Interviewer: The target is a cyanovirin-N domain-containing protein from Pyricularia, possibly just one domain of it, and the design is a 75-residue minibinder.

Target: MQFKTIVVSLGLFALHASATRYCQVELHADGGMGWIKLQDAILVRPGRAGKFLTDEYTVNLRTDSACNIKGKTLEGRFDYEDWKLTSIMVDV

Starting binder: NNSRAAADAGLSKKERKLRRIIRMLLRRKAKEKGRYEKFLKYENAAVAEHAKEYKESGDFEASLRAIVRKYILPQ

Here is the predicted structure of the unmutated complex.
Amino acid sequence: MQFKTIVVSLGLFALHASATRYCQVELHADGGMGWIKLQDAILVRPGRAGKFLTDEYTVNLRTDSACNIKGKTLEGRFDYEDWKLTSIMVDV
Amino acid sequence: NNSRAAADAGLSKKERKLRRIIRMLLRRKAKEKGRYEKFLKYENAAVAEHAKEYKESGDFEASLRAIVRKYILPQ
């Protein structure tokens, strides 16, 4: 945080805006013996849409302000009906 | 395609589901490493071995790392 010293005395308002909250979203498929994470997590702004895009499939999703998953669709070659998204709020 | 069907003969629905996931992940890794064409020659063996290692250990990520090292990464 060494770069925020400029606003120490005047910048409580600026420091208030420094943290950015994201939803860390993971895509899992059921492999029969447990859930398998299919790729690296993505960061989605709370209340916004996000996607997992690969050569095999696209998963579209929406989050709410609390990082709950409010909608999801799957397109392409992903024949695993047993799949899920997980989401947690993180500060970046 | 017939070679995949032959390799899957006698497998349960759950085992075929697992192998489909493994195949997709290994193909993706091989493409990322620039070794996809070479990997395809060993694909069925790699998938079967990963599934076996996972069933024995219960650790998908460790099994995936071992299979990637054996079949995809340079020796």
């Amino acid at each position: 945080m060494q770069f925020k010293t400029i606003v120490v005395s005047l910048g409580l308002f600026a420091l208030h805006a420094s943290a950015t909250r994201y939803c860390q979203v993971e895509l899992h498929a059921d492999g029969g013996m447990g859930w398998i994470k299919l790729q690296d997590a993505i960061l989605v702004r709370p209340g916004r849409a996000g996607k997992f895009l690969t050569d095999e499939y696209t998963v579209n999703l929406r989050t709410d302000s609390a990082c709950n998953i409010k909608g999801k669709t799957l397109e392409g070659r992903f024949d695993y009906e047993d799949w899920k998204l997980t989401s947690i709020m993180v500060d970046v | 395609n017939n070679s995949r069907a032959a390799a899957d003969a006698g497998l349960s629905k759950k085992e075929r589901k697992l192998r489909r996931i493994i195949r997709m992940l290994l193909r993706r890794k091989a493409k990322e490493k620039g070794r996809y064409e070479k990997f395809l020659k060993y694909e069925n063996a790699a998938v079967a071995e990963h599934a076996k290692e996972y069933k024995e250990s219960g650790d998908f990520e460790a099994s995936l790392r071992a299979i990637v090292r054996k079949y995809i990464l340079p020796q």

What is the site like?

Designer: It spans strands and loops, with hydrophobic residues such as M33, I36, L38 and Y80 alongside acidic ones such as E56 and D82. The binder meets it mainly through helix 2. All structures and binding effects here are model predictions, so experiments might show something different.

Interviewer: The opening round is K14S, in helix 2, where the binder's lysine rests against the target's G32. What happens?

Designer: Predicted affinity rises, and this becomes the parent, the design that new substitutions build on. Serine only grazes the target's G31, G32 and M33. A short side chain may fit more easily beside that loop.

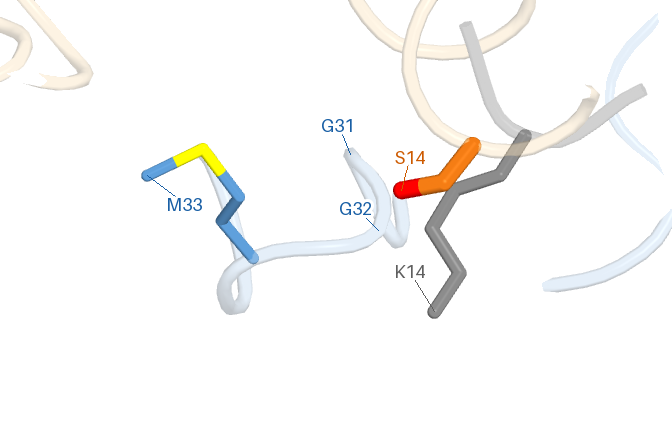
K14S beside target G31, G32 and M33, with the old side chain gray, the new one orange and target residues blue. In every panel, a dashed line is a polar contact in that particular model; some don't hold up in repeat predictions, and the text doesn't count them.

Interviewer: Next come L18F and I21V in the same helix. L18 brushes the target's G31, M33 and I36, while I21 sits against A29, I36 and Y80.

Designer: Predicted affinity falls sharply. F18 packs against the residues leucine brushed and forms a backbone hydrogen bond with G31, but V21 no longer reaches A29, and the binder's R28 loses its salt bridge to target E56. The ring may shift the helix, or valine may leave a gap; the pair doesn't separate these possibilities.

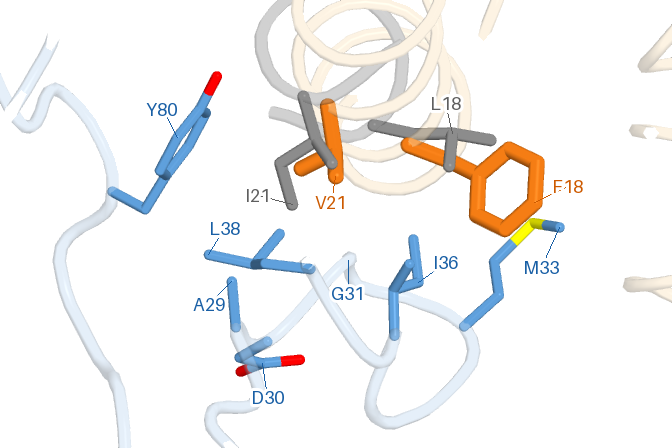
L18F and I21V with target A29, G31, M33, I36 and Y80.

Interviewer: What about L18K with F60M? That changes the same leucine, plus a helix 4 ring lying on the target's I36.

Designer: There is a large fall in predicted affinity, and the binder has no reliable placement. Putting a charge near I36 could be costly, as could removing the ring.

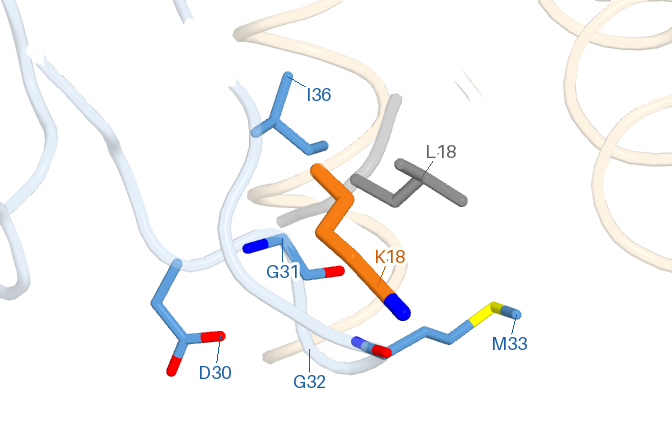
L18K laid onto the earlier design's pose, near target G31, M33 and I36.

Interviewer: Now M24Y and R28Y, both in helix 2. M24 touches the target's E56, Y57, F78 and Y80. R28 forms a salt bridge with E56 and hydrogen bonds to Y57 and the L38 backbone.

Designer: Predicted affinity falls a long way, with the binding position uncertain. Two rings a helical turn apart may be too bulky here.

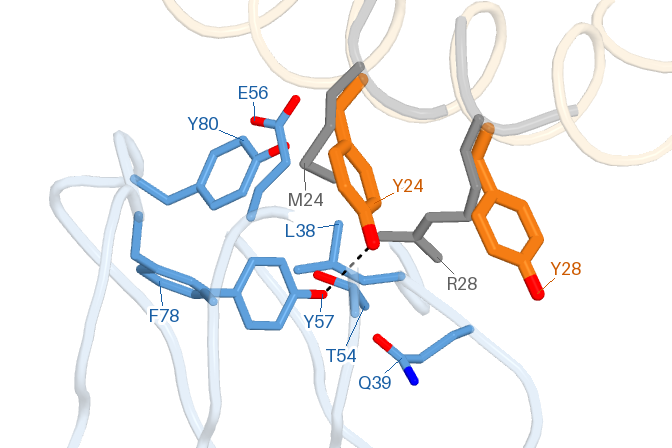
M24Y and R28Y near target L38, E56, Y57, F78 and Y80.

Interviewer: And M24W with R28N, replacing those same residues?

Designer: Again predicted affinity falls steeply, and no dependable pose emerges. Both pairs put an aromatic ring at 24, which suggests crowding, but both also remove the arginine.

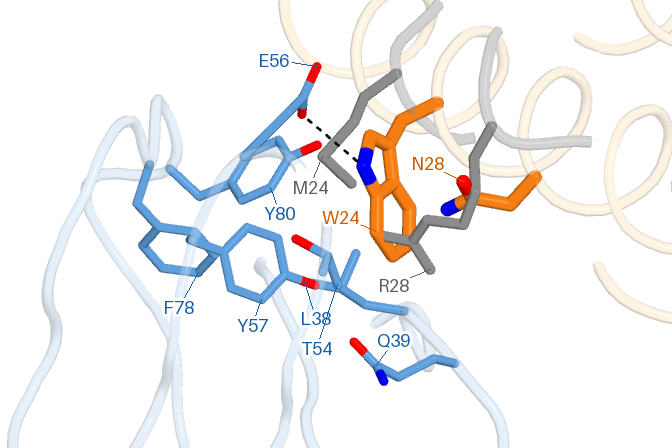
M24W and R28N near target L38, E56, Y57, F78 and Y80.

Interviewer: K33H changes a helix 2 lysine that has no lasting contact with the target. Does it matter?

Designer: It does: predicted affinity rises, and H33 joins the parent. Histidine makes no stable contact either, so the interface doesn't explain the gain.

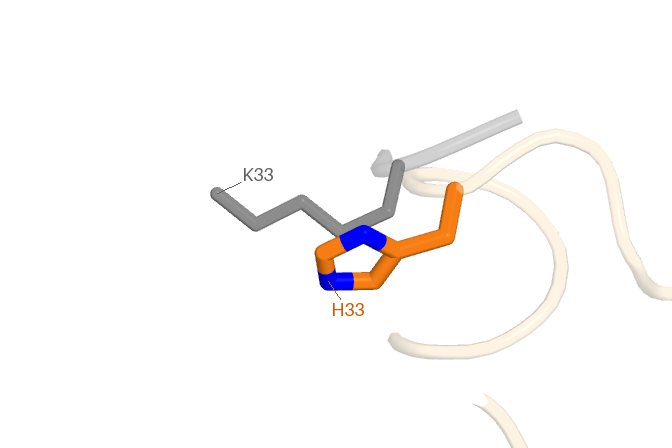
K33H, with no target residue close enough to draw.

Interviewer: What does R28M do alone, given arginine's bonds to the target's L38, E56 and Y57?

Designer: Predicted affinity falls heavily. Methionine lies against T54 and E56, and the binder's K31 picks up a salt bridge to E56. In this parent, that apparently doesn't make up for arginine's polar bonds.

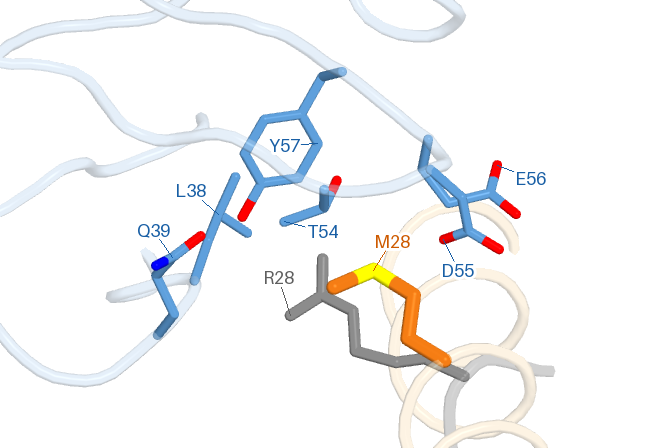
R28M with target L38, T54, E56 and Y57.

Interviewer: Then K55R, in helix 3, where the lysine leans on the target's M33.

Designer: Predicted affinity is essentially unchanged, so the parent keeps lysine. Arginine makes the same contact, as suits another long, positive side chain.

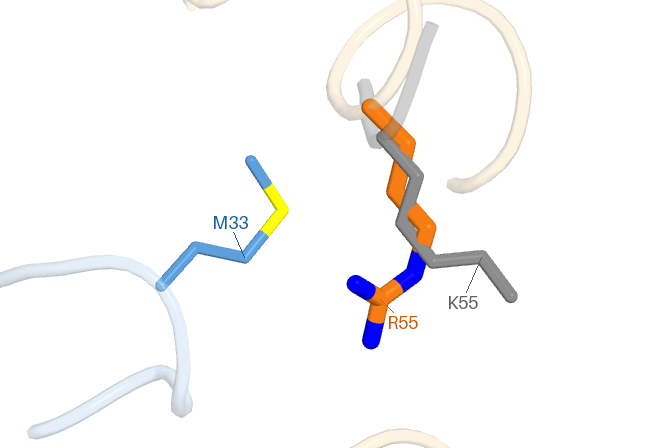
K55R beside target M33.

Interviewer: How about R28H, at the arginine bonded to L38, E56 and Y57?

Designer: The result is a steep fall in predicted affinity. Histidine packs only against the target's T54. Shorter and mostly uncharged, it probably cannot replace those bonds.

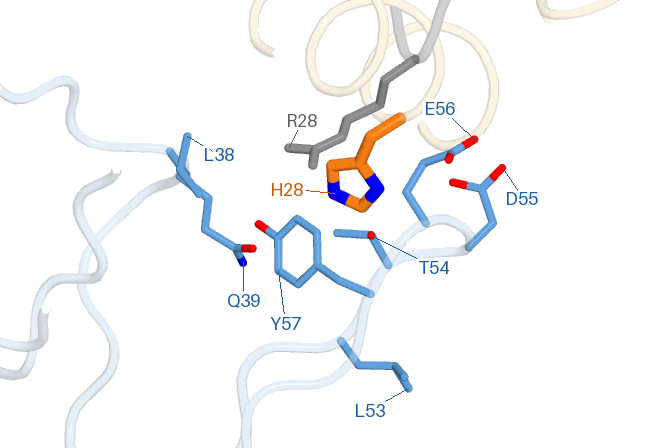
R28H with target L38, T54, E56 and Y57.

Interviewer: This round pairs R28M, at that arginine again, with R35V. R35 is in helix 3 and has no persistent target contact.

Designer: Predicted affinity rises, and both substitutions enter the parent. M28 again meets T54 and E56, while V35 has no regular partner. Elsewhere, the binder's K17 and R20 settle against target Y80, and R20 forms a salt bridge with D79. Since R28M alone lowers predicted affinity in the same parent, R35V makes the difference, perhaps by altering how the helices sit. Its effect without M28 is untested.

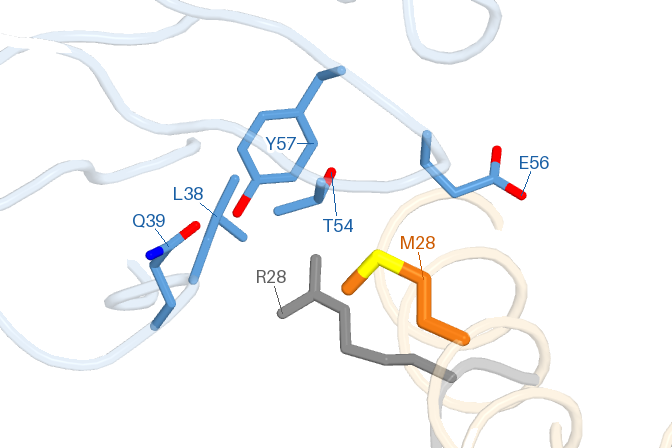
R28M with target L38, T54, E56 and Y57.

Interviewer: Next are K17R and F60Y. K17, in helix 2, lies on the target's Y80 and pairs with D82, while F60 covers I36.

Designer: Predicted affinity falls markedly. Y60 still covers I36, but R17 merely skims D82 and D30 through G32, and the binder's R20 loses D79 and Y80. Arginine's broader tip may fit poorly, though tyrosine's hydroxyl could also contribute.

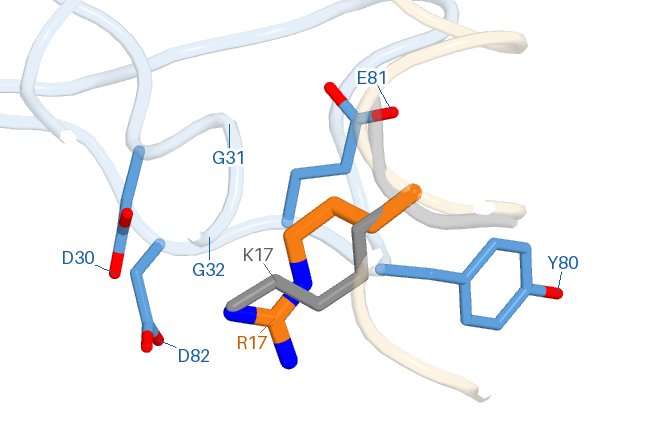
K17R near target D30, G31, G32, Y80 and D82.

Interviewer: K31E reverses a charge in helix 2. The lysine forms salt bridges with the target's D55 and E56, but is also near the positive R77.

Designer: Down goes predicted affinity, by a wide margin. Glutamate now faces two acidic residues, and repulsion is the likely cause. New salt bridges from the binder's K13 and K17 to target E81 don't compensate.

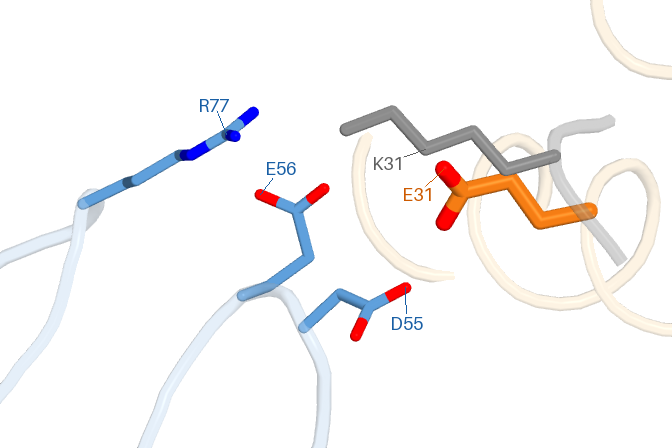
K31E with target D55, E56 and R77.

Interviewer: And E61Q, in helix 4, where glutamate is only just in reach of the target's K37?

Designer: Predicted affinity falls substantially. Glutamine gains a hydrogen bond to the K37 backbone, but the binder's K17 loses Y80 and I21 loses F78. The negative charge may have helped position the binder near that lysine.

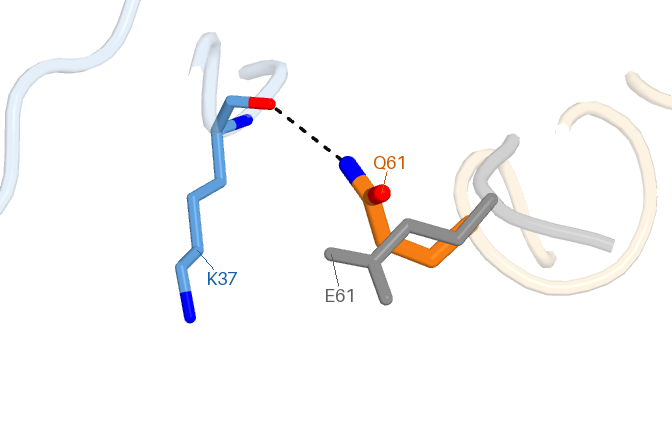
E61Q beside target K37.

Interviewer: What about R20S? This helix 2 arginine pairs with the target's D79 and rests on Y80.

Designer: It brings a large fall in predicted affinity. Serine hardly reaches either, presumably lacking both the length and the charge. The binder's I21 also loses F78, and K31 loses D55.

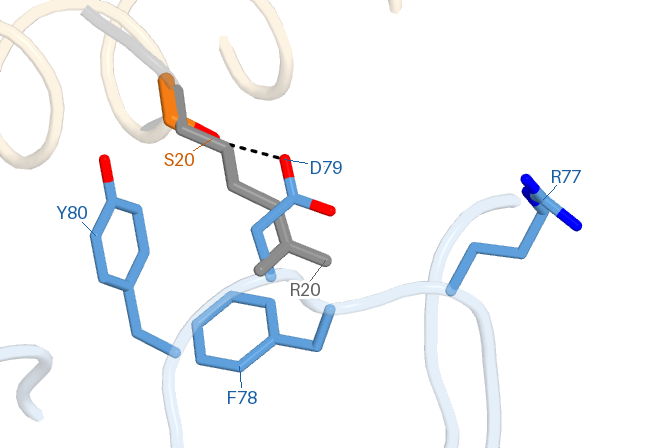
R20S with target D79 and Y80.

Interviewer: K55M returns to the lysine against the target's M33.

Designer: Predicted affinity falls considerably. Methionine keeps that contact, and the binder's S14 gains a hydrogen bond to the G32 backbone, but the K17 contact with Y80, I21 with F78 and K31 with D55 all go. As arginine was tolerated earlier, positive charge may matter, though the local contact doesn't show why.

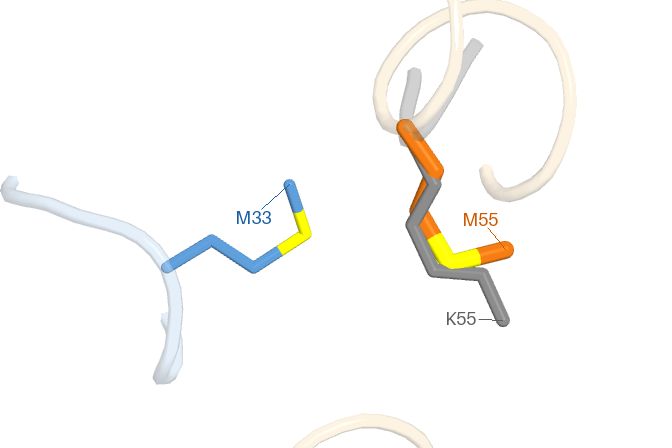
K55M beside target M33.

Interviewer: Now S14T with M24R. S14 lightly touches the target's G31 and G32, and M24 nestles against L38, E56, Y57 and F78.

Designer: Predicted affinity falls far below the parent's. T14 presses on G32, while R24 swings over to Y80 and a salt bridge with D79. The binder's K17 and R20 lose Y80, and I21 loses F78. Arginine may vacate a hydrophobic patch and displace its neighbors, but threonine could share the blame.

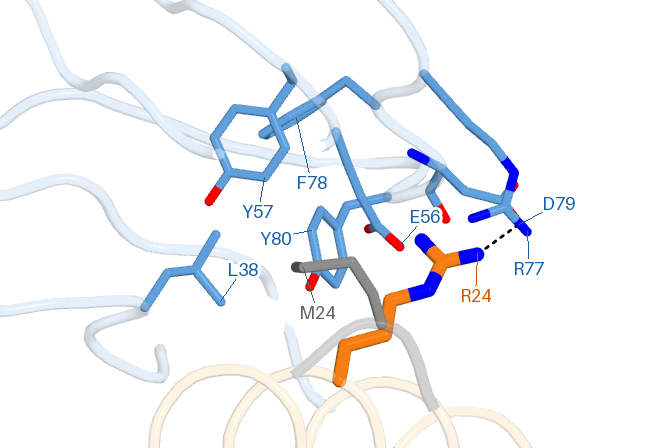
M24R with target L38, E56, Y57, F78, D79 and Y80.

Interviewer: Which design comes out best overall?

Designer: The one carrying K14S, R28M, K33H and R35V. Its predicted affinity is far above the starting design's, and its interface is modelled with confidence.

Final binder: NNSRAAADAGLSKSERKLRRIIRMLLRMKAKEHGVYEKFLKYENAAVAEHAKEYKESGDFEASLRAIVRKYILPQ

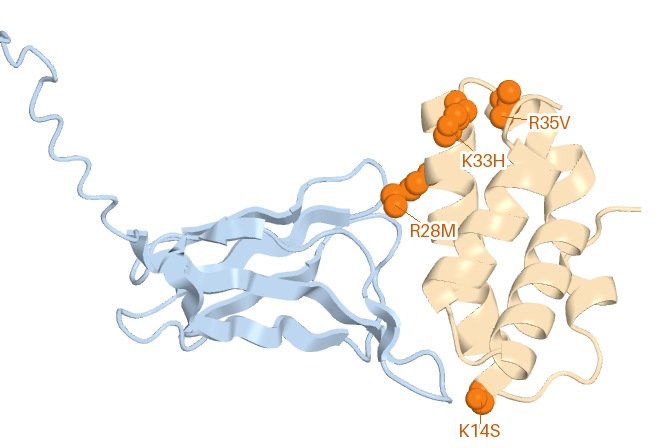
The final complex, with the target pale blue, the binder pale orange and side chains that differ from the start as orange spheres.

Interviewer: So what does this target want from a binder?

Designer: The predictions favor a hydrophobic center on helix 2, with I21 against the target's A29, I36, F78 and Y80, and M24 against L38, Y57 and F78. Long, positive side chains flank it: binder K17 at D82, R20 at D79, and K31 at D55 and E56. From the other helices, F60 covers target I36, while Y54 and a lysine or arginine at 55 meet M33.

They also favor serine over lysine at binder position 14, histidine at 33 and glutamate at 61. Position 28 suits arginine, or methionine when V35 accompanies it. They argue against an acid at 31, a short residue at 20 and methionine at 55. Rings or a charge at 18 or 24 look risky too, though that evidence comes only from paired substitutions.